Side-chain replacements in a minibinder against a bacterial MBL fold metallo-hydrolase

The binder covered a surface of the hydrolase made up of an exposed strand edge, a helix face and neighbouring loops. All structures shown here, and every gain, loss or tie, came from computation rather than measurement.

Target: MECTLTVLCENSVSLSHGLIGEHGWAVHVDNGEHRLLFDTGQGLGLVNNSRVMGVDLSRLEAIVISHGHYDHTSGLPEALVACGGADVYIHPDAFVDRYWCRDGKNDECREIGIRYKRSYLESLGARFKSVLRFTEIFPGIYLTGEVPRLNDLELPDTTMKVRGDDGSWQQDALKDDLSLIVATEKGLTVVLGCAHAGLMNILDHVTANLPGRPLHMIIGGTHLGFADQQRFDATVAAIDRFGIKQLGASHCTGLSNCARLQQKLGDRFFFAAAGTRWKC

Starting binder: GDIDLRDYEHQIYLVYNDPDFYDDYDDDGDRQVVFVIILDLPPDFDINDPDQVQDLIDALNDEFPDYDLEFFFSKGENGRGKLFVLFYEPRRR

Predicted structure:
């Protein structure tokens, strides 16, 4: 079964054809049988860019939210209005209040969580479906659910924080981070939001739940923009170890890391900017 | 040297960052990439020839004097080279 991925929202846009760029991520997934939207960006480019790319949002059967950050969820109102309501697959902890604190210090924090109340999104036709475990949501389409955090290299980002009940700052492990898997004739395609769970943790979880199914492709944000050299090198080694044939990266990967991934992987790498269309 | 980007197949990307949150900064933490150019190098370009590499770097720096540039040469499709050029806004004086 052939799958088409269209990057609708991303930080970088080609200088042509009327696309709007924004800090964020959104991918349209069409496997021939089902049409889904994975993340929604910030709401600036989603509708415009879908029109430019020939993607009909009114045909969405589901929306998947990778995690509860504003740059993945703020296009939800536009997506829901465009499709007239949809099932929205999401981890239940996605709605917690979330913060980014510069250098991990508590004196310079910004709100980065979901900007809309659950009830508002429900009024626009969202039917939230909680995803905690590895789940098949359509034939050949899976969600990881909550990903076990098993290795010592993919530690939580120390700038990501939540408030405790006593008002204290606590590190946010982003346990709500989930990814989408599409089974294709070429193998498994993994669609990431920002991979806060860690790319290697995600791939271990996928292979544990889909044993004997070869991985083929990864697309999305890898969170390497905030990683040290040791984690970067281990991630490149894992691409080979898991037999990944194609990596499309952008968003929270960071542009210098994208360039370095191109150097390490050659033809196996592509830059997944807004306007990218890829058959998998 | 003079360079004409029309002599290269290329893609230009505008980059939109959120400077108040987790941005893709370089090592000093204050500079943003403002755009990216990806060049497809000609089949006869030898990325292992330091003179060819330096000539192209010099030509690109001369063409874009208002930016700080970072260059990443790599093998591309069918063994042809590719070049990522990251354009940073200039450092504050």

At the outset, the binder's first strand paired with the target through backbone hydrogen bonds, I12 to target L15 and L14 to target V13. The following binder loop reached target H23, Y70 and W100, while its other strands lay across the target's helical L255–Q263 stretch and F271. Each step was made on the incumbent, the best design up to then, and compared with it.

1. F21Y/S74N ranked lower and was discarded. In the binder loop, F21 had rested against target Y70 and R110; tyrosine met H23, W100 and I112 instead. On the third strand, N74 stayed against target Q262 and Q263 but lacked the serine's hydrogen bond to Q262, and binder E77 lost its backbone bond to target D267. Either replacement could have been responsible.

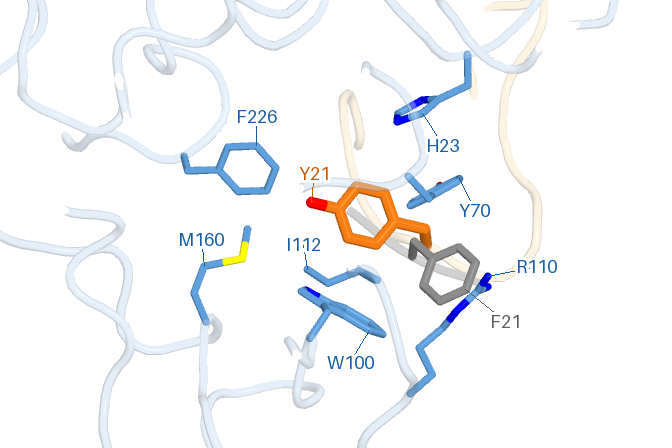
F21Y near target H23, Y70, W100, R110 and I112, with the old side chain gray, the new one orange and target residues blue. Here and below, any dashes link polar atoms that lie close in one sampled model; the text follows the consensus of the predictions, so the two can differ.

2. P19S/D24F/Y25Q left predicted binding about the same and was not kept. None of these binder loop positions had held a steady contact. Afterwards F24 only grazed target H251 and G254, so the added ring apparently found little surface to cover.

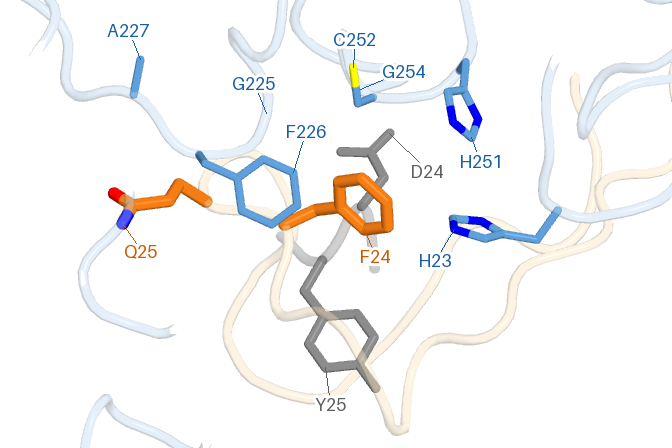
D24F and Y25Q near target F226, H251 and G254, with the old binder laid onto the new pose.

3. L86Q was far inferior by the score and was dropped. The leucine, on the binder's fourth strand, had lain against target L255 and S256. Glutamine hydrogen-bonded to S256 and the L255 backbone, but these bonds probably could not repay the cost of stripping water from an amide in a spot suited to hydrocarbon.

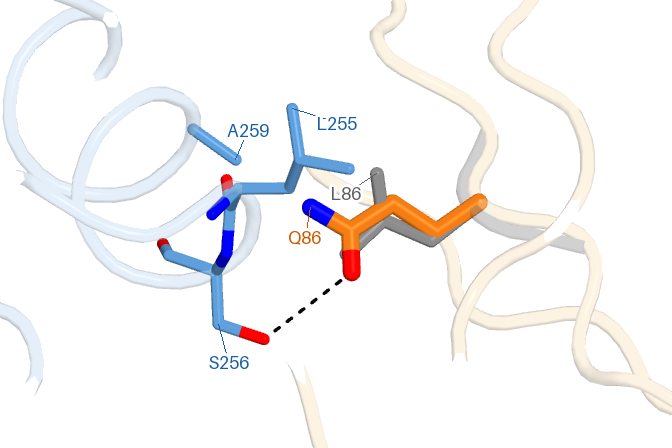
L86Q beside target L255, S256 and A259.

4. D18A/F72M was expected to hurt greatly and was rejected. In the binder loop, A18 still touched target H23 but could not make the aspartate's hydrogen bond to Y70. On the third strand, F72 had spanned target S256, A259, R260 and Q263, whereas methionine reached only A259 and R260. Both losses were plausible causes.

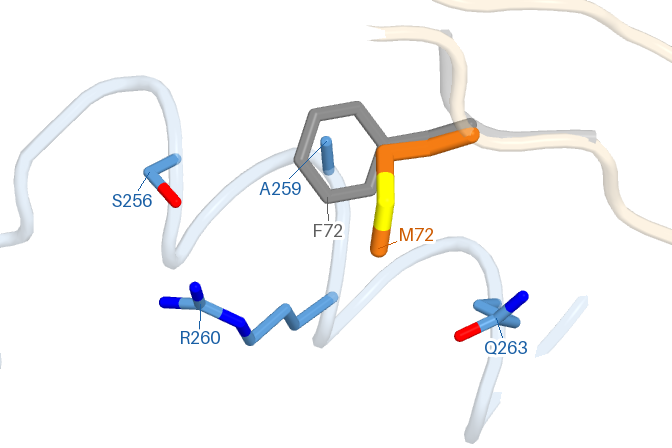
F72M beside target S256, A259, R260 and Q263.

5. D23Y gave stronger predicted binding and became the incumbent. The aspartate in the binder loop had only brushed target F226; tyrosine settled among G225, F226, H251, C252 and G254. Binder Y16, N17 and D18 also gained hydrogen bonds to target H23 or N11, though S74 lost its bond to Q262. The longer side chain likely filled a recess that aspartate could not reach.

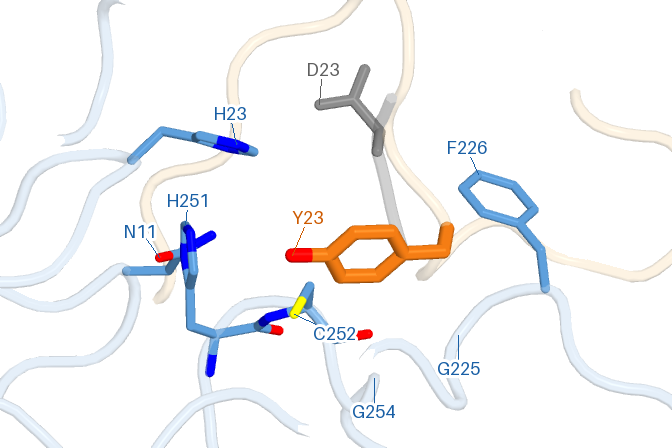
D23Y among target G225, F226, H251, C252 and G254.

6. Y13F/F84W ranked higher and was carried forward. On the binder's first strand, F13 kept the tyrosine's contacts with target S12, V13, S14, F271 and A273. On the fourth, F84 had touched target A259 and Q262; tryptophan covered C258, A259, F269 and F271 and hydrogen-bonded to Q262. Binder I38 lost its packing against F271. The broad indole, with its hydrogen-bond donor, was a plausible source of the gain, but neither replacement was tested alone.

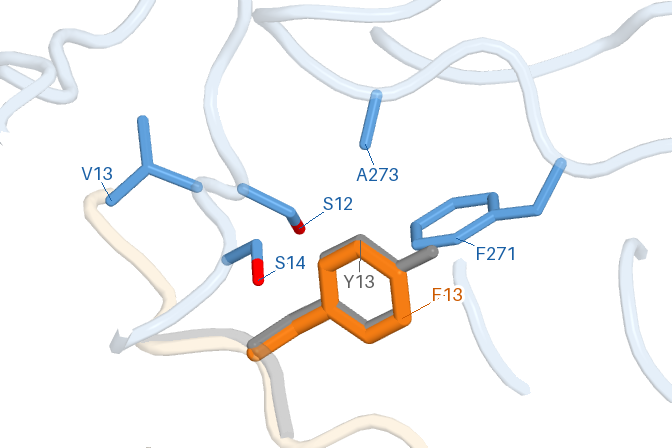
Y13F beside target S12, V13, S14, F271 and A273.

7. With E77D, the ranking scarcely moved and the incumbent stood. This binder loop residue went from skimming target D267 to lying against it with a backbone hydrogen bond. It also brought two negative charges together, which may have cancelled any benefit.

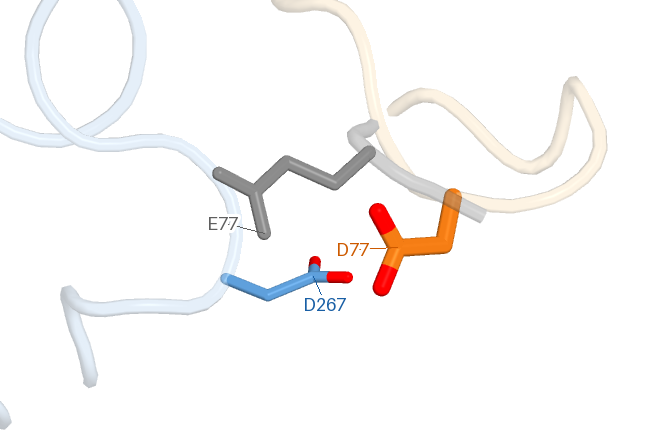
E77D beside target D267.

8. F21D was about even by the score and was not adopted. The binder's ring had contacted target H23, Y70, W100 and I112; aspartate kept only H23, adding a hydrogen bond to it. Despite its many neighbours, the phenylalanine seemed dispensable.

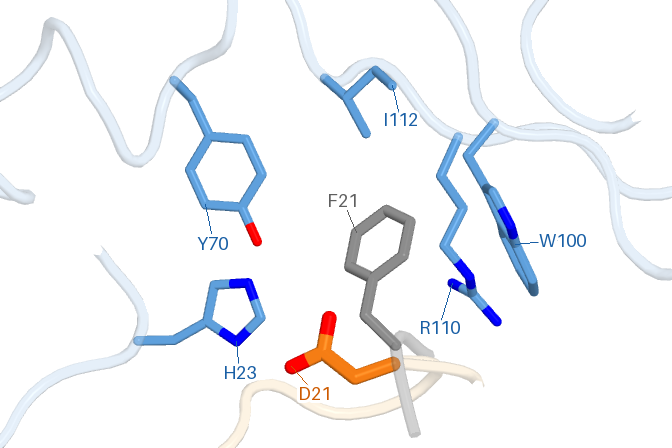
F21D near target H23, Y70, W100 and I112.

9. Y22P/S74A/E77S was expected to help and replaced the incumbent. Binder Y22 had by then no steady contact, whereas proline sat against target W100. A74 retained the serine's contacts with target Q262 and Q263, and S77 remained at the fringe of D267, now without a like charge. Binder D20 gained hydrogen bonds to target Y70 and W100 and contact with I112, while N17 and D18 lost bonds to target N11 and H23. Proline may have stiffened the loop usefully, though the credit could not be divided.

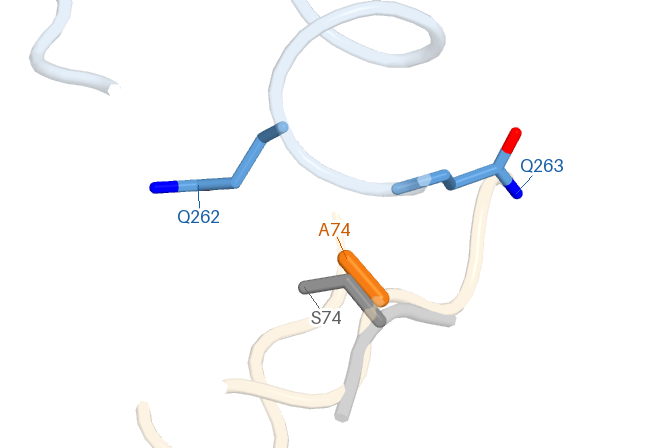
S74A beside target Q262 and Q263.

10. Predicted binding was essentially unchanged by D20I/V33I, which was set aside. In the binder loop, isoleucine traded D20's hydrogen bonds to target Y70 and W100 and its salt bridge with R110 for nonpolar contact with the same residues, perhaps an even exchange. Binder I33 leaned on target L255 as valine had.

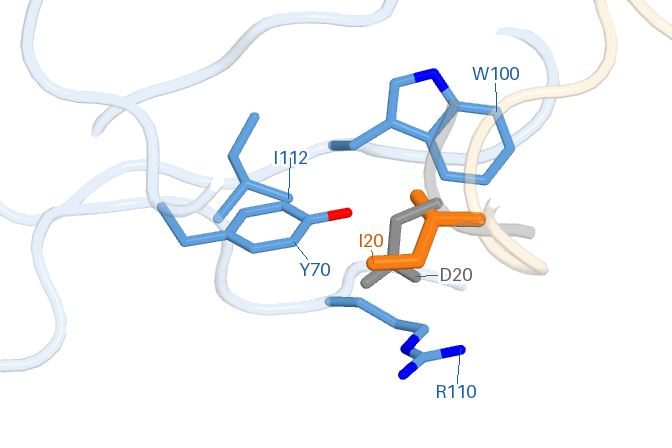
D20I among target Y70, W100, R110 and I112.

11. F13M/Y16H/I38V was inferior by the score and was not retained. Binder M13 kept target V13, S14 and F271 but lost S12 and A273. Just beyond the first strand, H16 added a hydrogen bond to the target N11 backbone but left V13. On the second strand, V38 gave up a marginal contact with target F271. Binder D20 also lost its bonds to target Y70 and W100, while D18 and D20 formed new salt bridges. Thinner aromatic coverage of the target strand may have been the cost.

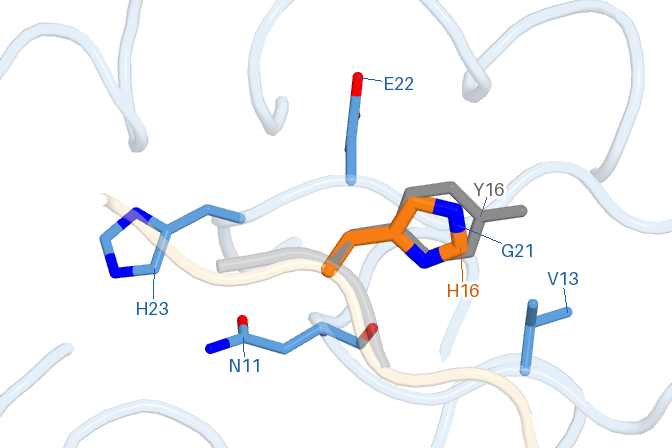
Y16H near target N11, V13, G21, E22 and H23.

12. V36L ranked level with the incumbent, which stayed. On the binder's second strand, valine had touched target L255 and leucine touched F271 instead, exchanging one hydrophobic partner for another.

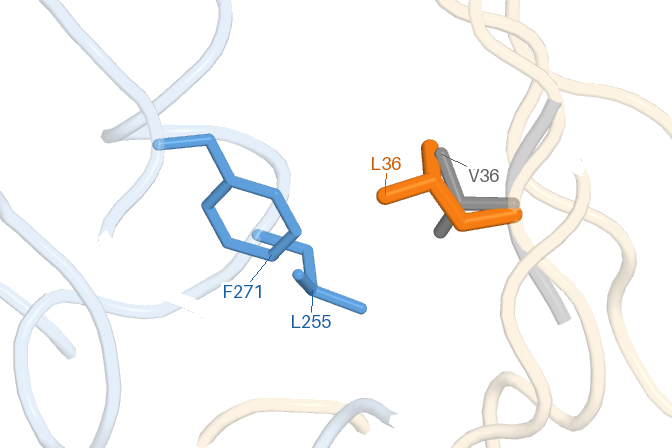
V36L near target L255 and F271.

13. P22K/Y23E/N78D was expected neither to help nor to hurt, and was left behind. Binder K22 lost proline's contact with target W100 and approached the like-charged R102. E23 lost the tyrosine's contact with target H251 and its bond to the C252 backbone, but still hydrogen-bonded to N11 and H23 and met G225, F226, C252 and G254. Binder D78, like the asparagine, only skimmed target D267, and D18 and D20 rearranged as in step 11. Reach and hydrogen bonding at position 23 may therefore have mattered more than aromaticity.

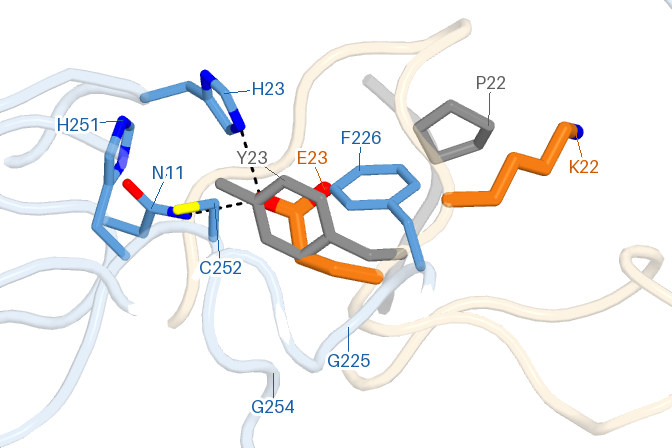
Y23E and P22K, shown with target N11, H23, G225, F226 and C252.

14. N61E made no appreciable difference to the score and was not kept. Neither side chain, on the binder's helix, made steady contact with the target.

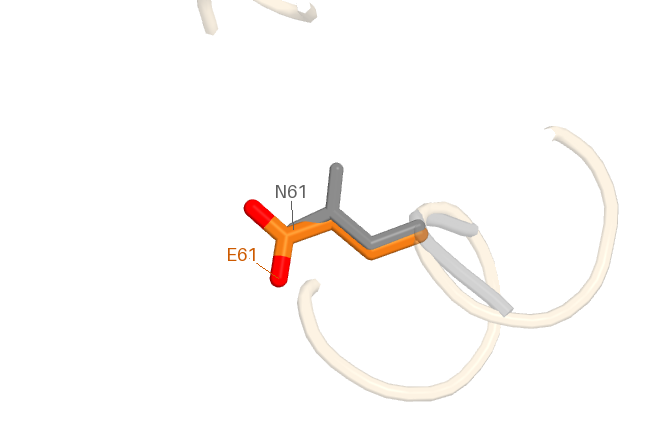
N61E, with no target residue close enough to be drawn.

15. After G76N, predicted binding was much as before, and the incumbent remained. Asparagine on the binder's third strand lay against target D267, which glycine had hardly reached; this peripheral contact seemed to add little.

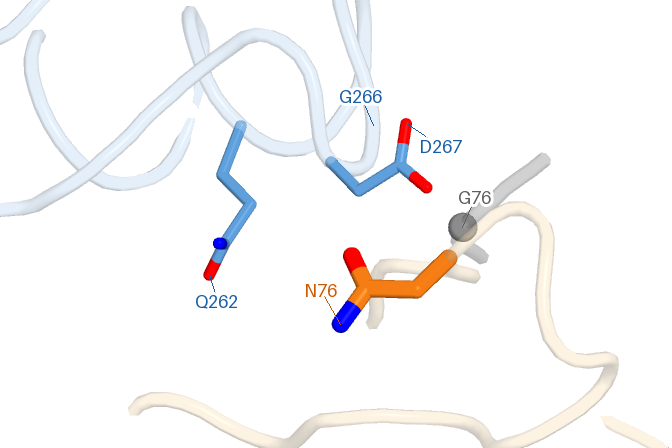
G76N near target Q262, G266 and D267.

16. F72Y ranked alongside the incumbent and was not taken up. The binder's ring still spanned target S256, A259, R260 and Q263, and the hydroxyl added no hydrogen bond.

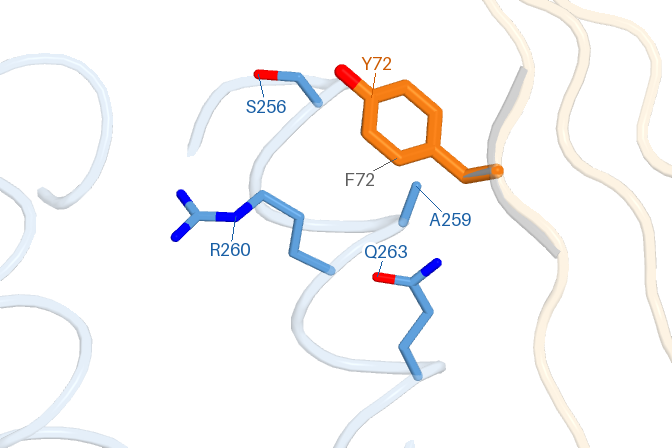
F72Y beside target S256, A259, R260 and Q263.

The best design overall came from step 9 and carried Y13F/Y22P/D23Y/S74A/E77S/F84W. It ranked far higher than the starting binder, and its interface was predicted with confidence.

Final binder: GDIDLRDYEHQIFLVYNDPDFPYDYDDDGDRQVVFVIILDLPPDFDINDPDQVQDLIDALNDEFPDYDLEFFFAKGSNGRGKLWVLFYEPRRR

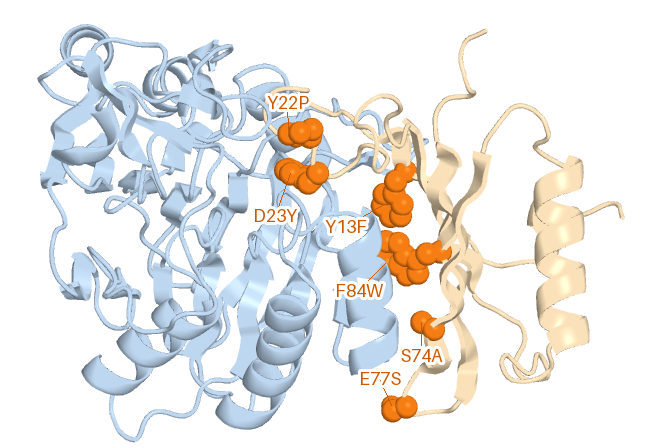
The final complex, with the target pale blue, the binder pale orange and side chains that differ from the start as orange spheres.

The predictions favored a binder that kept its backbone pairing with target N11, V13 and L15 and covered the adjoining surface with large side chains. Along the target helix, they favored leucine at binder position 86 against L255 and S256, phenylalanine or tyrosine at 72, and tryptophan at 84 reaching F269 and F271. Binder position 23 called for enough length to enter the recess by target G225, F226 and C252, with a polar tip for N11 and H23. Aromatics at binder 13 and 16, aspartate at 18 and the P22/A74/S77 combination were also favored, on evidence from grouped replacements, while positions 20, 21 and 36 appeared tolerant. The main things to avoid were a polar amide at 86 and the combinations that removed rings at 72 or at 13 and 16. Extra contact with target D267 brought no predicted gain.